# Interface edits in a minibinder against a 4'-phosphopantetheinyl transferase domain

Target, a 4'-phosphopantetheinyl transferase domain-containing protein from Saccharomycetales (possibly one domain of it): MKFPVVVGLGVDITRISRFSRLLSRPDSARFLQRVLHPTENDKFNRLELSSRPQFVAGCWAAKEAVFKTLDAEDQKVFSFNSWSRRTVGQKPEIVNDAHLDKFLLSISHDDDILVATVLRQRLIET

Starting design, an 85-residue minibinder: MSFAKEYGKRITYGIVKDAFEDDLDKEDAKETILSLSDIFGNEELFEEIADESVEVYEKNKGKISREEFLEKVKKIVDRVFEKYS

The two are predicted to dock like this:
Amino acid sequence: MKFPVVVGLGVDITRISRFSRLLSRPDSARFLQRVLHPTENDKFNRLELSSRPQFVAGCWAAKEAVFKTLDAEDQKVFSFNSWSRRTVGQKPEIVNDAHLDKFLLSISHDDDILVATVLRQRLIET
Amino acid sequence: MSFAKEYGKRITYGIVKDAFEDDLDKEDAKETILSLSDIFGNEELFEEIADESVEVYEKNKGKISREEFLEKVKKIVDRVFEKYS
């Protein structure tokens, strides 16, 4: 039977309006290509324009929160666009197939403030 | 929320590289680089990177290899991030 243990926790806070300003620029595609995973880019392109700033802010904050759960070695090779937000069963996660741990994700916002929390979970066998 | 210096440098490297590989004019390249201050803050940091990168590009355009230019950009980004840390 496998046992979940917490091996890391990361939190990040950002303002959605910062991403509204960035996305209003015609050259925002370069930023998006560096930050969004290909699957996240597909979702971004399907979203209504008014929903896009919050989506990108969430992806950014989630990936900053992931970074804070990583060891120094993994931080050295960290790339935003190699991590993807995904819903697995009932729970949102952020995923990189190179990592065996689960990175459970929770995102909330109130007005312009968005918070992302990542819980790094390792399954151990007994 | 704290600014993580190393990944900020990596995104900035990529954006500066892309701006000049797409052959944006001077003003468009500067605006592209400055837009990073919307996310990271510190407009002075990105203004300095933009100004120095454009100056290096214009001075060396057609005179140095792509690899040599990217090394100069890397040095600019590293130095300016250190200055404002």

The target site had a hydrophobic center formed by F19, L22, F31, W60 and F80. An arginine-rich rim of R18, R21, R25, R30 and R34, interrupted by D27, bordered it, as did E64, F67, K68 and the stretch from Q75 to S79. The binder presented Y7 and I11 from helix 1 and I39 and F40 from helix 2 to the center, while its acidic residues met the rim.

All structures and effects below were computed, and no laboratory measurement decided any outcome. Each candidate was compared with its parent, the best design up to that point, and its edits were carried forward only where stated.

## The hydrophobic center and its rim

For Y7K/D38E/I39G, the predicted effect was strongly negative. In the parent, binder Y7 lay against target W60, E64 and F80, binder D38 touched target R21, and binder I39 nestled among target R18, F19, L22, F31 and W60. The candidate could not be placed reliably. Losing two large hydrophobic side chains was a plausible cause, although the edits were not separated.

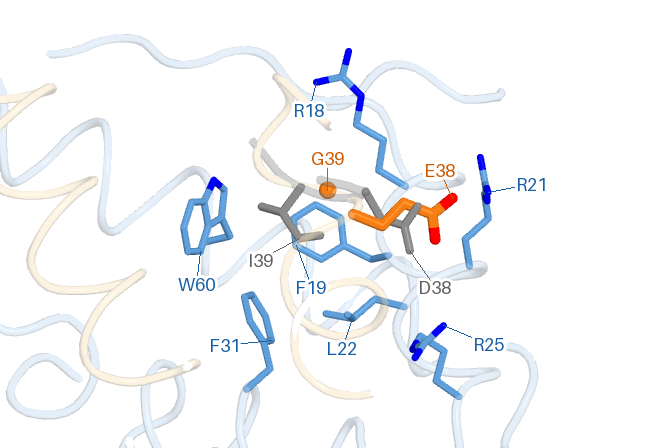
I39G and D38E laid onto the parent's pose near target F19, R21, L22, F31 and W60, with old side chains gray, new ones orange and target residues blue. Each close-up shows one of several predicted models, with close polar atoms joined by dashes; only those that persist from model to model count as bonds in the text.

S35Q raised predicted affinity sharply. The helix 2 serine had rested against target R25; glutamine kept that contact and added a hydrogen bond to the backbone of target D27. Its longer reach into this loop probably helped, though helix 1 contacts also changed. This candidate became the parent.

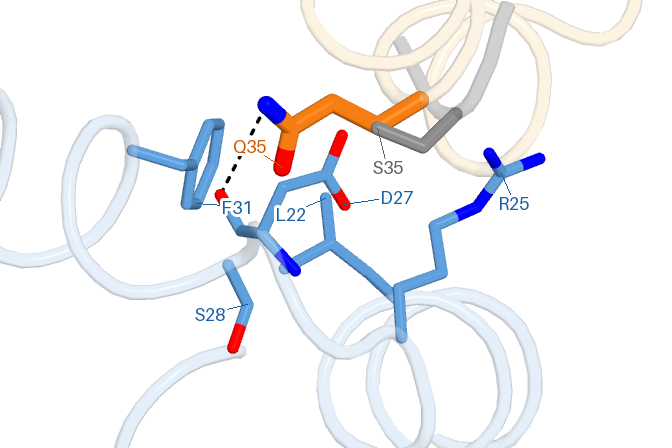
S35Q beside target R25, D27 and F31.

## Helix 1 and the surface around target W60

I11Y was strongly disfavored by the calculation. The isoleucine had sat among target F31, R34, W60 and F80, and no dependable pose emerged with tyrosine. A larger ring with a polar tip may have fitted poorly in this arrangement of the helices.

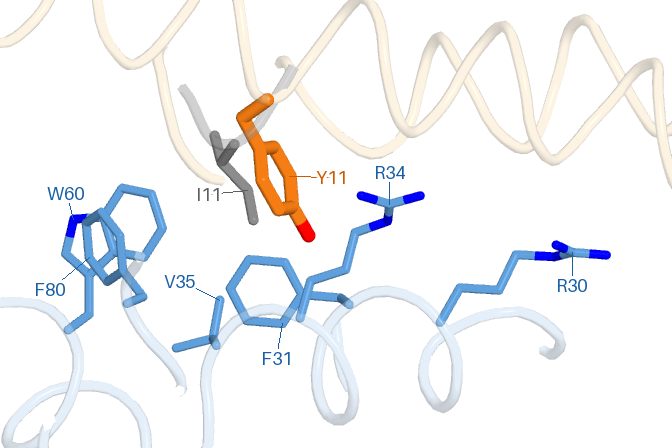
I11Y among target F31, R34, W60 and F80.

With I11Y/F40Y, predicted affinity again fell steeply. Binder F40, on helix 2, had shared target W60 with binder I11. The candidate's placement was uncertain, and the added hydroxyl at position 40 did not compensate for tyrosine at 11 in this parent.

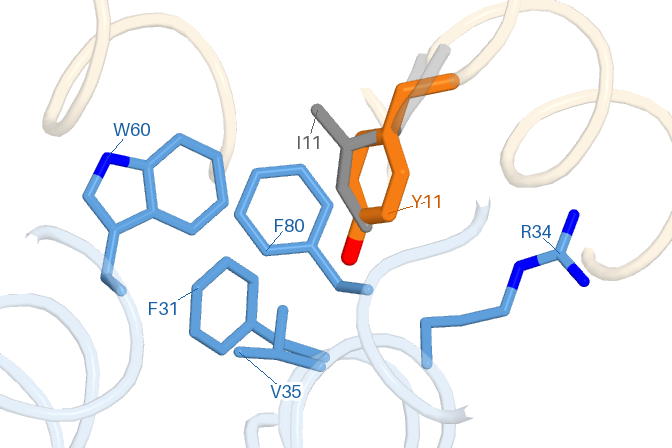
I11Y with target F31, V35, W60 and F80.

I11Y/G14N/F40Y had a large negative predicted effect. In a shifted pose, binder Y11 moved to target E64 and F67, hydrogen bonding to the E64 backbone, while binder Y40 stayed on target W60 and also bonded to E64. Position 14 went from grazing target R34 to grazing F67, Q75, K76 and F78. Binder R10 lost target K76, and binder I15 lost target R30, so the new bonds may have come at too high a cost elsewhere.

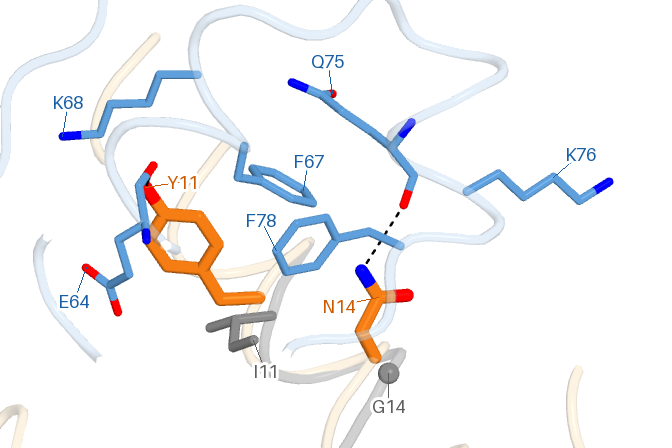
I11Y and G14N near target E64, F67, Q75 and F78, with the parent laid onto the new pose.

The calculation strongly disfavored A4E/I11W/D38R. The binder adopted a different pose, in which position 4 left the edge of target E64 to form salt bridges with target R30 and R34. Binder R38 paired with target E64, whereas the aspartate had paired with target R25. Binder W11 lay against target L22, R25, S28 and F31, away from W60. The altered charges may have encouraged this reorientation.

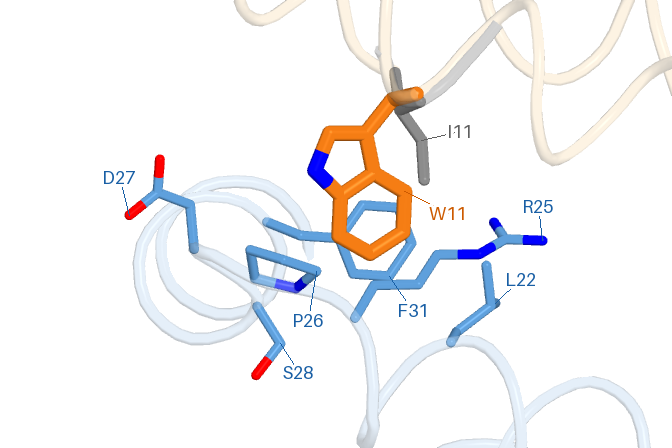
I11W near target L22, R25, S28 and F31, with the parent laid onto the new pose.

Y7H/I11V/D38F brought a steep fall in predicted affinity. Binder Y7 had spread across target W60, K63, E64, F67, F78 and F80. The edits shrank both this residue and binder I11, and removed the charge that met target R25. Any of these could have mattered, and there was no reliable structure to distinguish them.

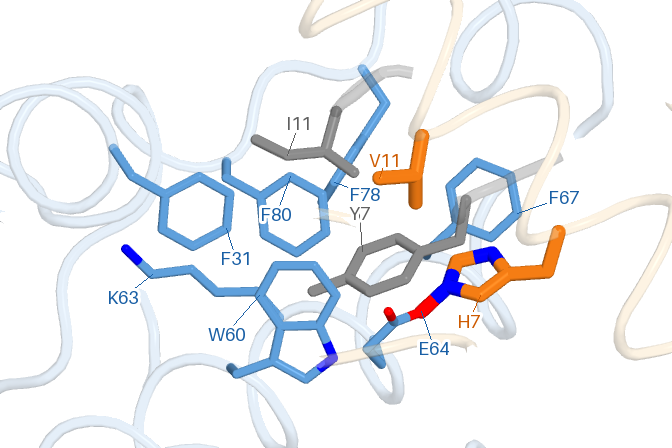
Y7H and I11V with target F31, W60, E64, F67 and F80.

For I11Y/T32D, the predicted effect was negative. Binder Y11 retained target W60 and F80 but lost F31 and R34. On helix 2, threonine had only brushed target D27 and R30, whereas aspartate formed salt bridges with R30 and R34. These may have offset part of the tyrosine's cost, since the decline was milder than with I11Y alone.

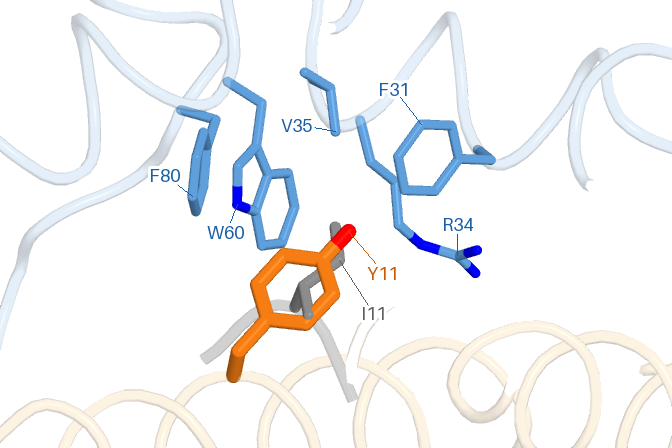
I11Y beside target F31, R34, V35, W60 and F80.

## The flanks at target Q75 and D27

Predicted affinity fell with A4N/G14N. Binder position 4 lost its slight contact with target E64, while N14, replacing a glycine near target R34, hydrogen bonded to the backbone of target Q75. The pose shifted, and binder Y7 traded target F78 and F80 for K68. The new bond evidently did not suffice, but the contacts gave no clear cause.

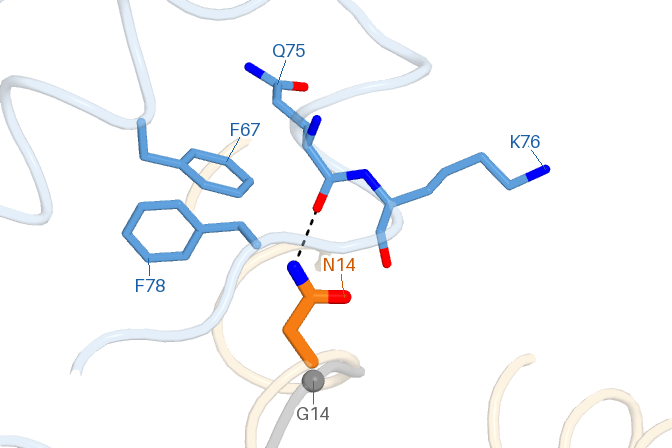
G14N near target F67, Q75, K76 and F78, with the parent laid onto the new pose.

I11Y/E31N was heavily disfavored by the calculation. Asparagine removed the helix 2 charge that had paired with target R25, and the complex could not be modelled with confidence. Because I11Y alone behaved similarly, the result said little about position 31.

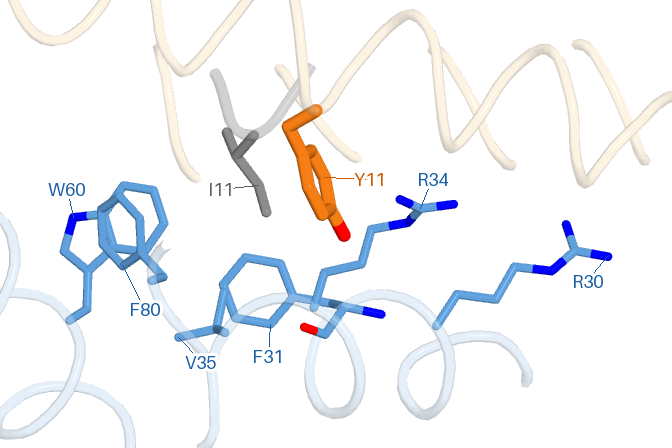
I11Y with target R30, F31, R34, W60 and F80.

The predicted effect of G14A/E31M was positive. Binder M31 lay against target D27 in place of the former salt bridge to R25, and binder A14 lightly touched target F78. The pose shifted, bringing binder Y7 onto target K68 and binder R10 onto target F67 and Q75. Similar changes had accompanied A4N/G14N, so they alone did not explain the gain. Alanine may have steadied helix 1, or removing a negative charge near target D27 may have helped. Both edits passed into the new parent.

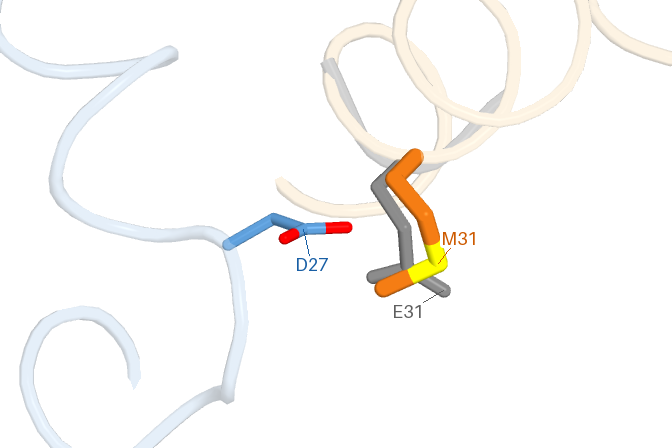
E31M beside target D27, with the previous parent laid onto the new pose.

## The arginine rim and the binder's loop

A14N/D22K lowered predicted affinity sharply. Binder N14 again bonded to the backbone of target Q75, but loop residue 22 lost its salt bridge to target R30 and found no stable partner. As the pose shifted, binder I15 lost target F80, and binder K17 lost target V77 and F78.

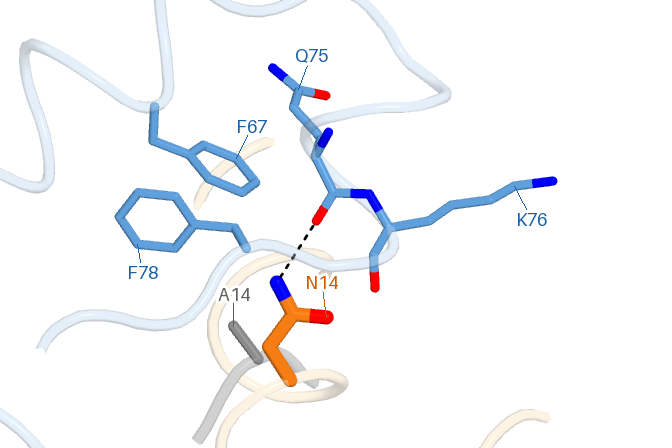
A14N near target F67, Q75, K76 and F78.

The calculation disfavored A14E/D38E. Position 14 left target F78 for a salt bridge with target R34, and binder E38 added a bridge to target R21 while keeping the one to R25. However, the pose shifted, separating binder Y7 from target K68 and binder R10 from target F67 and Q75. The added charge pairs may have drawn helix 1 from a better position.

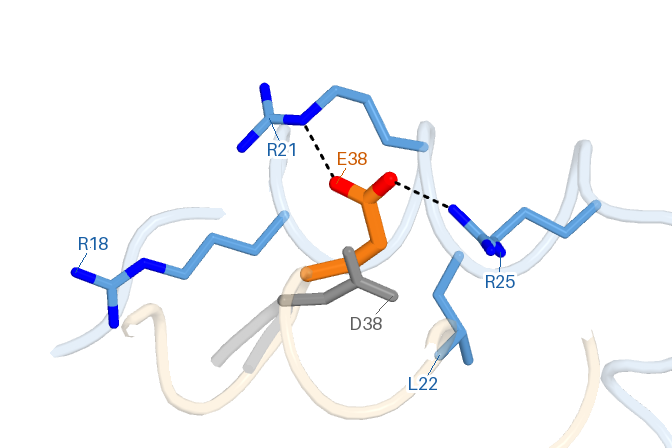
D38E among target R18, R21, L22 and R25.

D22K alone had a strongly negative predicted effect. The salt bridge to target R30 gave way to a hydrogen bond with target S79, and binder K17 again lost target V77 and F78. This charge reversal was thus sufficient for a large decline, probably because lysine suited the positive rim poorly.

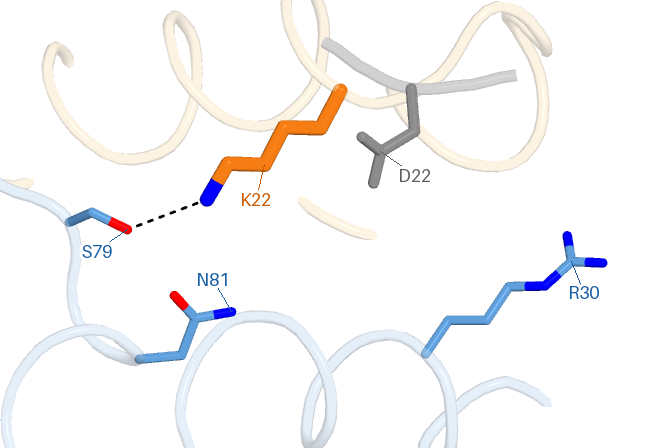
D22K with target R30, S79 and N81.

Predicted affinity dropped far with Y13A/D28Y/Q35M. Binder Y13 had only skimmed target K76, but binder D28 had formed salt bridges with target R30 and R34, and binder Q35 had lain against target R25 and F31. No trustworthy pose resulted. Losing the charged and polar groups on helix 2 was a likely but unisolated cause.

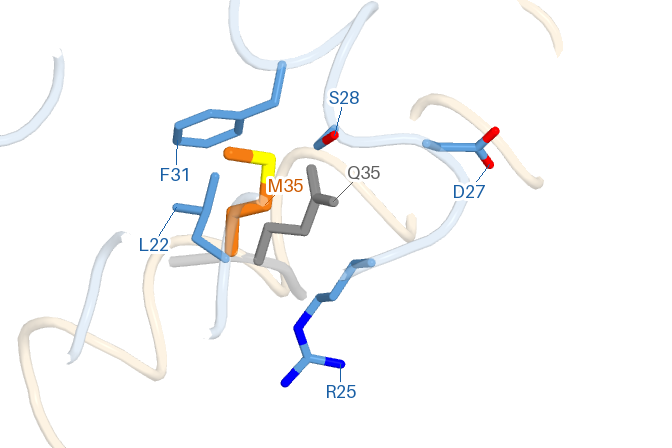
Q35M laid onto the parent's pose near target R25, D27 and F31.

## The surface from target E64 to F80

R10L/K17L was strongly disfavored by the calculation. On helix 1, binder R10 had leaned on target F67 and hydrogen bonded to Q75, while binder K17 had touched target V77 and bonded to the F78 backbone. Leucine side chains can form neither bond, which may explain why the candidate had no well-defined placement.

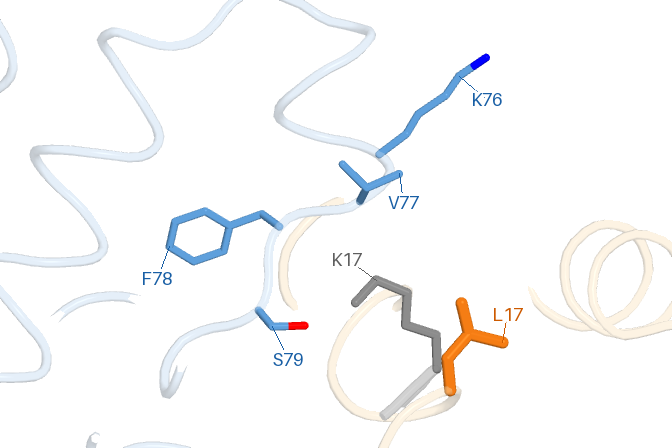
K17L laid onto the parent's pose beside target K76, V77, F78 and S79.

Y7F caused a large fall in predicted affinity. Tyrosine had rested on target F67 and K68, whereas phenylalanine, in a shifted pose, met target W60, K63, E64, F67, F78 and F80. Meanwhile, binder I11 lost target E64 and F67, and binder R10 lost its bond to target Q75. Without its hydroxyl, the ring may have settled toward the hydrophobic center at its neighbors' expense.

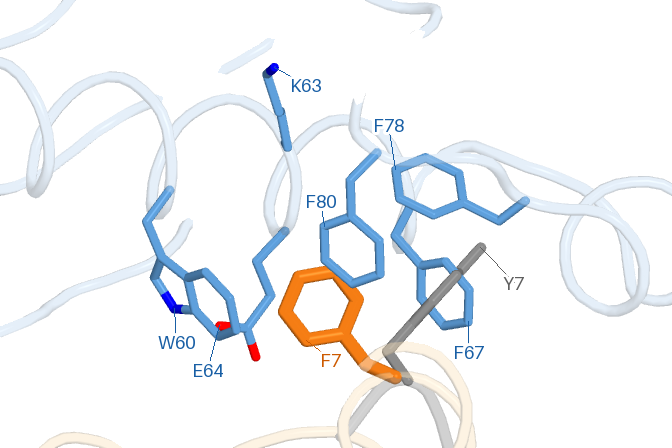
Y7F among target W60, E64, F67, F78 and F80, with the parent laid onto the new pose.

With I11Y/M31N/F40Y, predicted affinity rose, and all three edits were kept. Binder Y11 gave up target W60, retained E64, F67 and F80, and hydrogen bonded to the E64 backbone. Binder Y40 remained on target W60 and added a bond to E64, while binder N31 and Q35 gained bonds to target D27. The tyrosines had made similar contacts in the disfavored I11Y/G14N/F40Y candidate, which differed only at positions 14 and 31. Their value therefore appeared to depend on those positions, perhaps because this parent already held residue 11 against target E64 and F67.

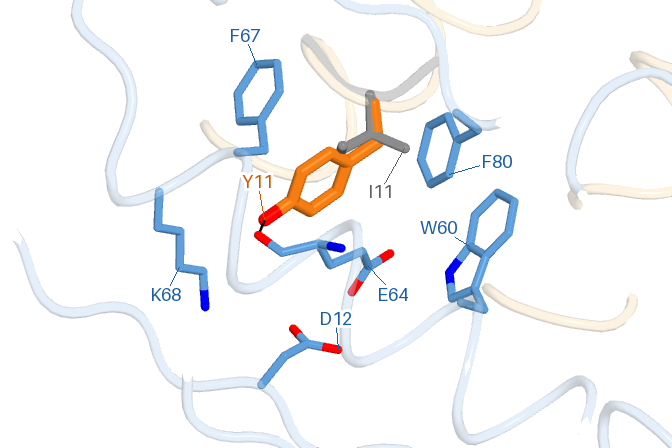
I11Y among target W60, E64, F67, K68 and F80.

## The assembled interface

Best design overall: MSFAKEYGKRYTYAIVKDAFEDDLDKEDAKNTILQLSDIYGNEELFEEIADESVEVYEKNKGKISREEFLEKVKKIVDRVFEKYS

This design carried I11Y/G14A/E31N/S35Q/F40Y. The calculation strongly favored it over the starting design and modelled its interface with confidence.

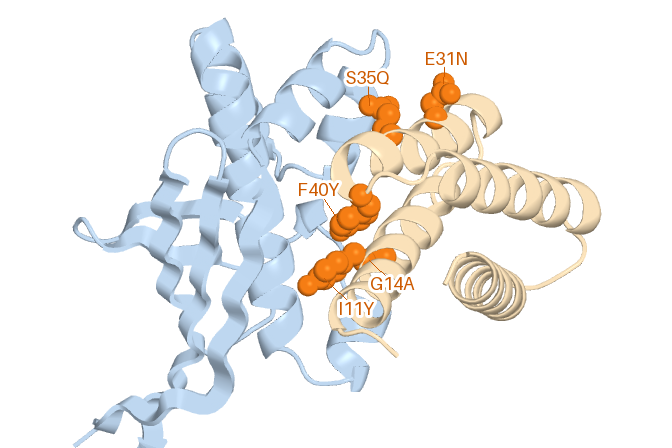
The final complex, with the target pale blue, the binder pale orange and side chains that differ from the start as orange spheres.

The predictions favored a hydrophobic center surrounded by well-placed polar groups. Binder I15, L36, I39 and Y40 covered target W60 and its neighbors, although their separate contributions were not tested. Single edits gave the clearest preferences: glutamine over serine at binder position 35, reaching target R25 and D27; tyrosine over phenylalanine at 7; and aspartate over lysine at 22, even though the final model no longer showed its salt bridge.

Combined edits suggested keeping long, hydrogen-bonding side chains at binder positions 10 and 17, alanine at 14, a neutral residue at 31, and acids at 28 and 38 facing the arginine rim. Tyrosines at 11 and 40, both bonded to target E64, were favored only alongside binder A14 and N31. The predictions argued against positive charge facing the rim, asparagine or glutamate at 14, smaller side chains in the hydrophobic center, and enlarging position 11 on its own.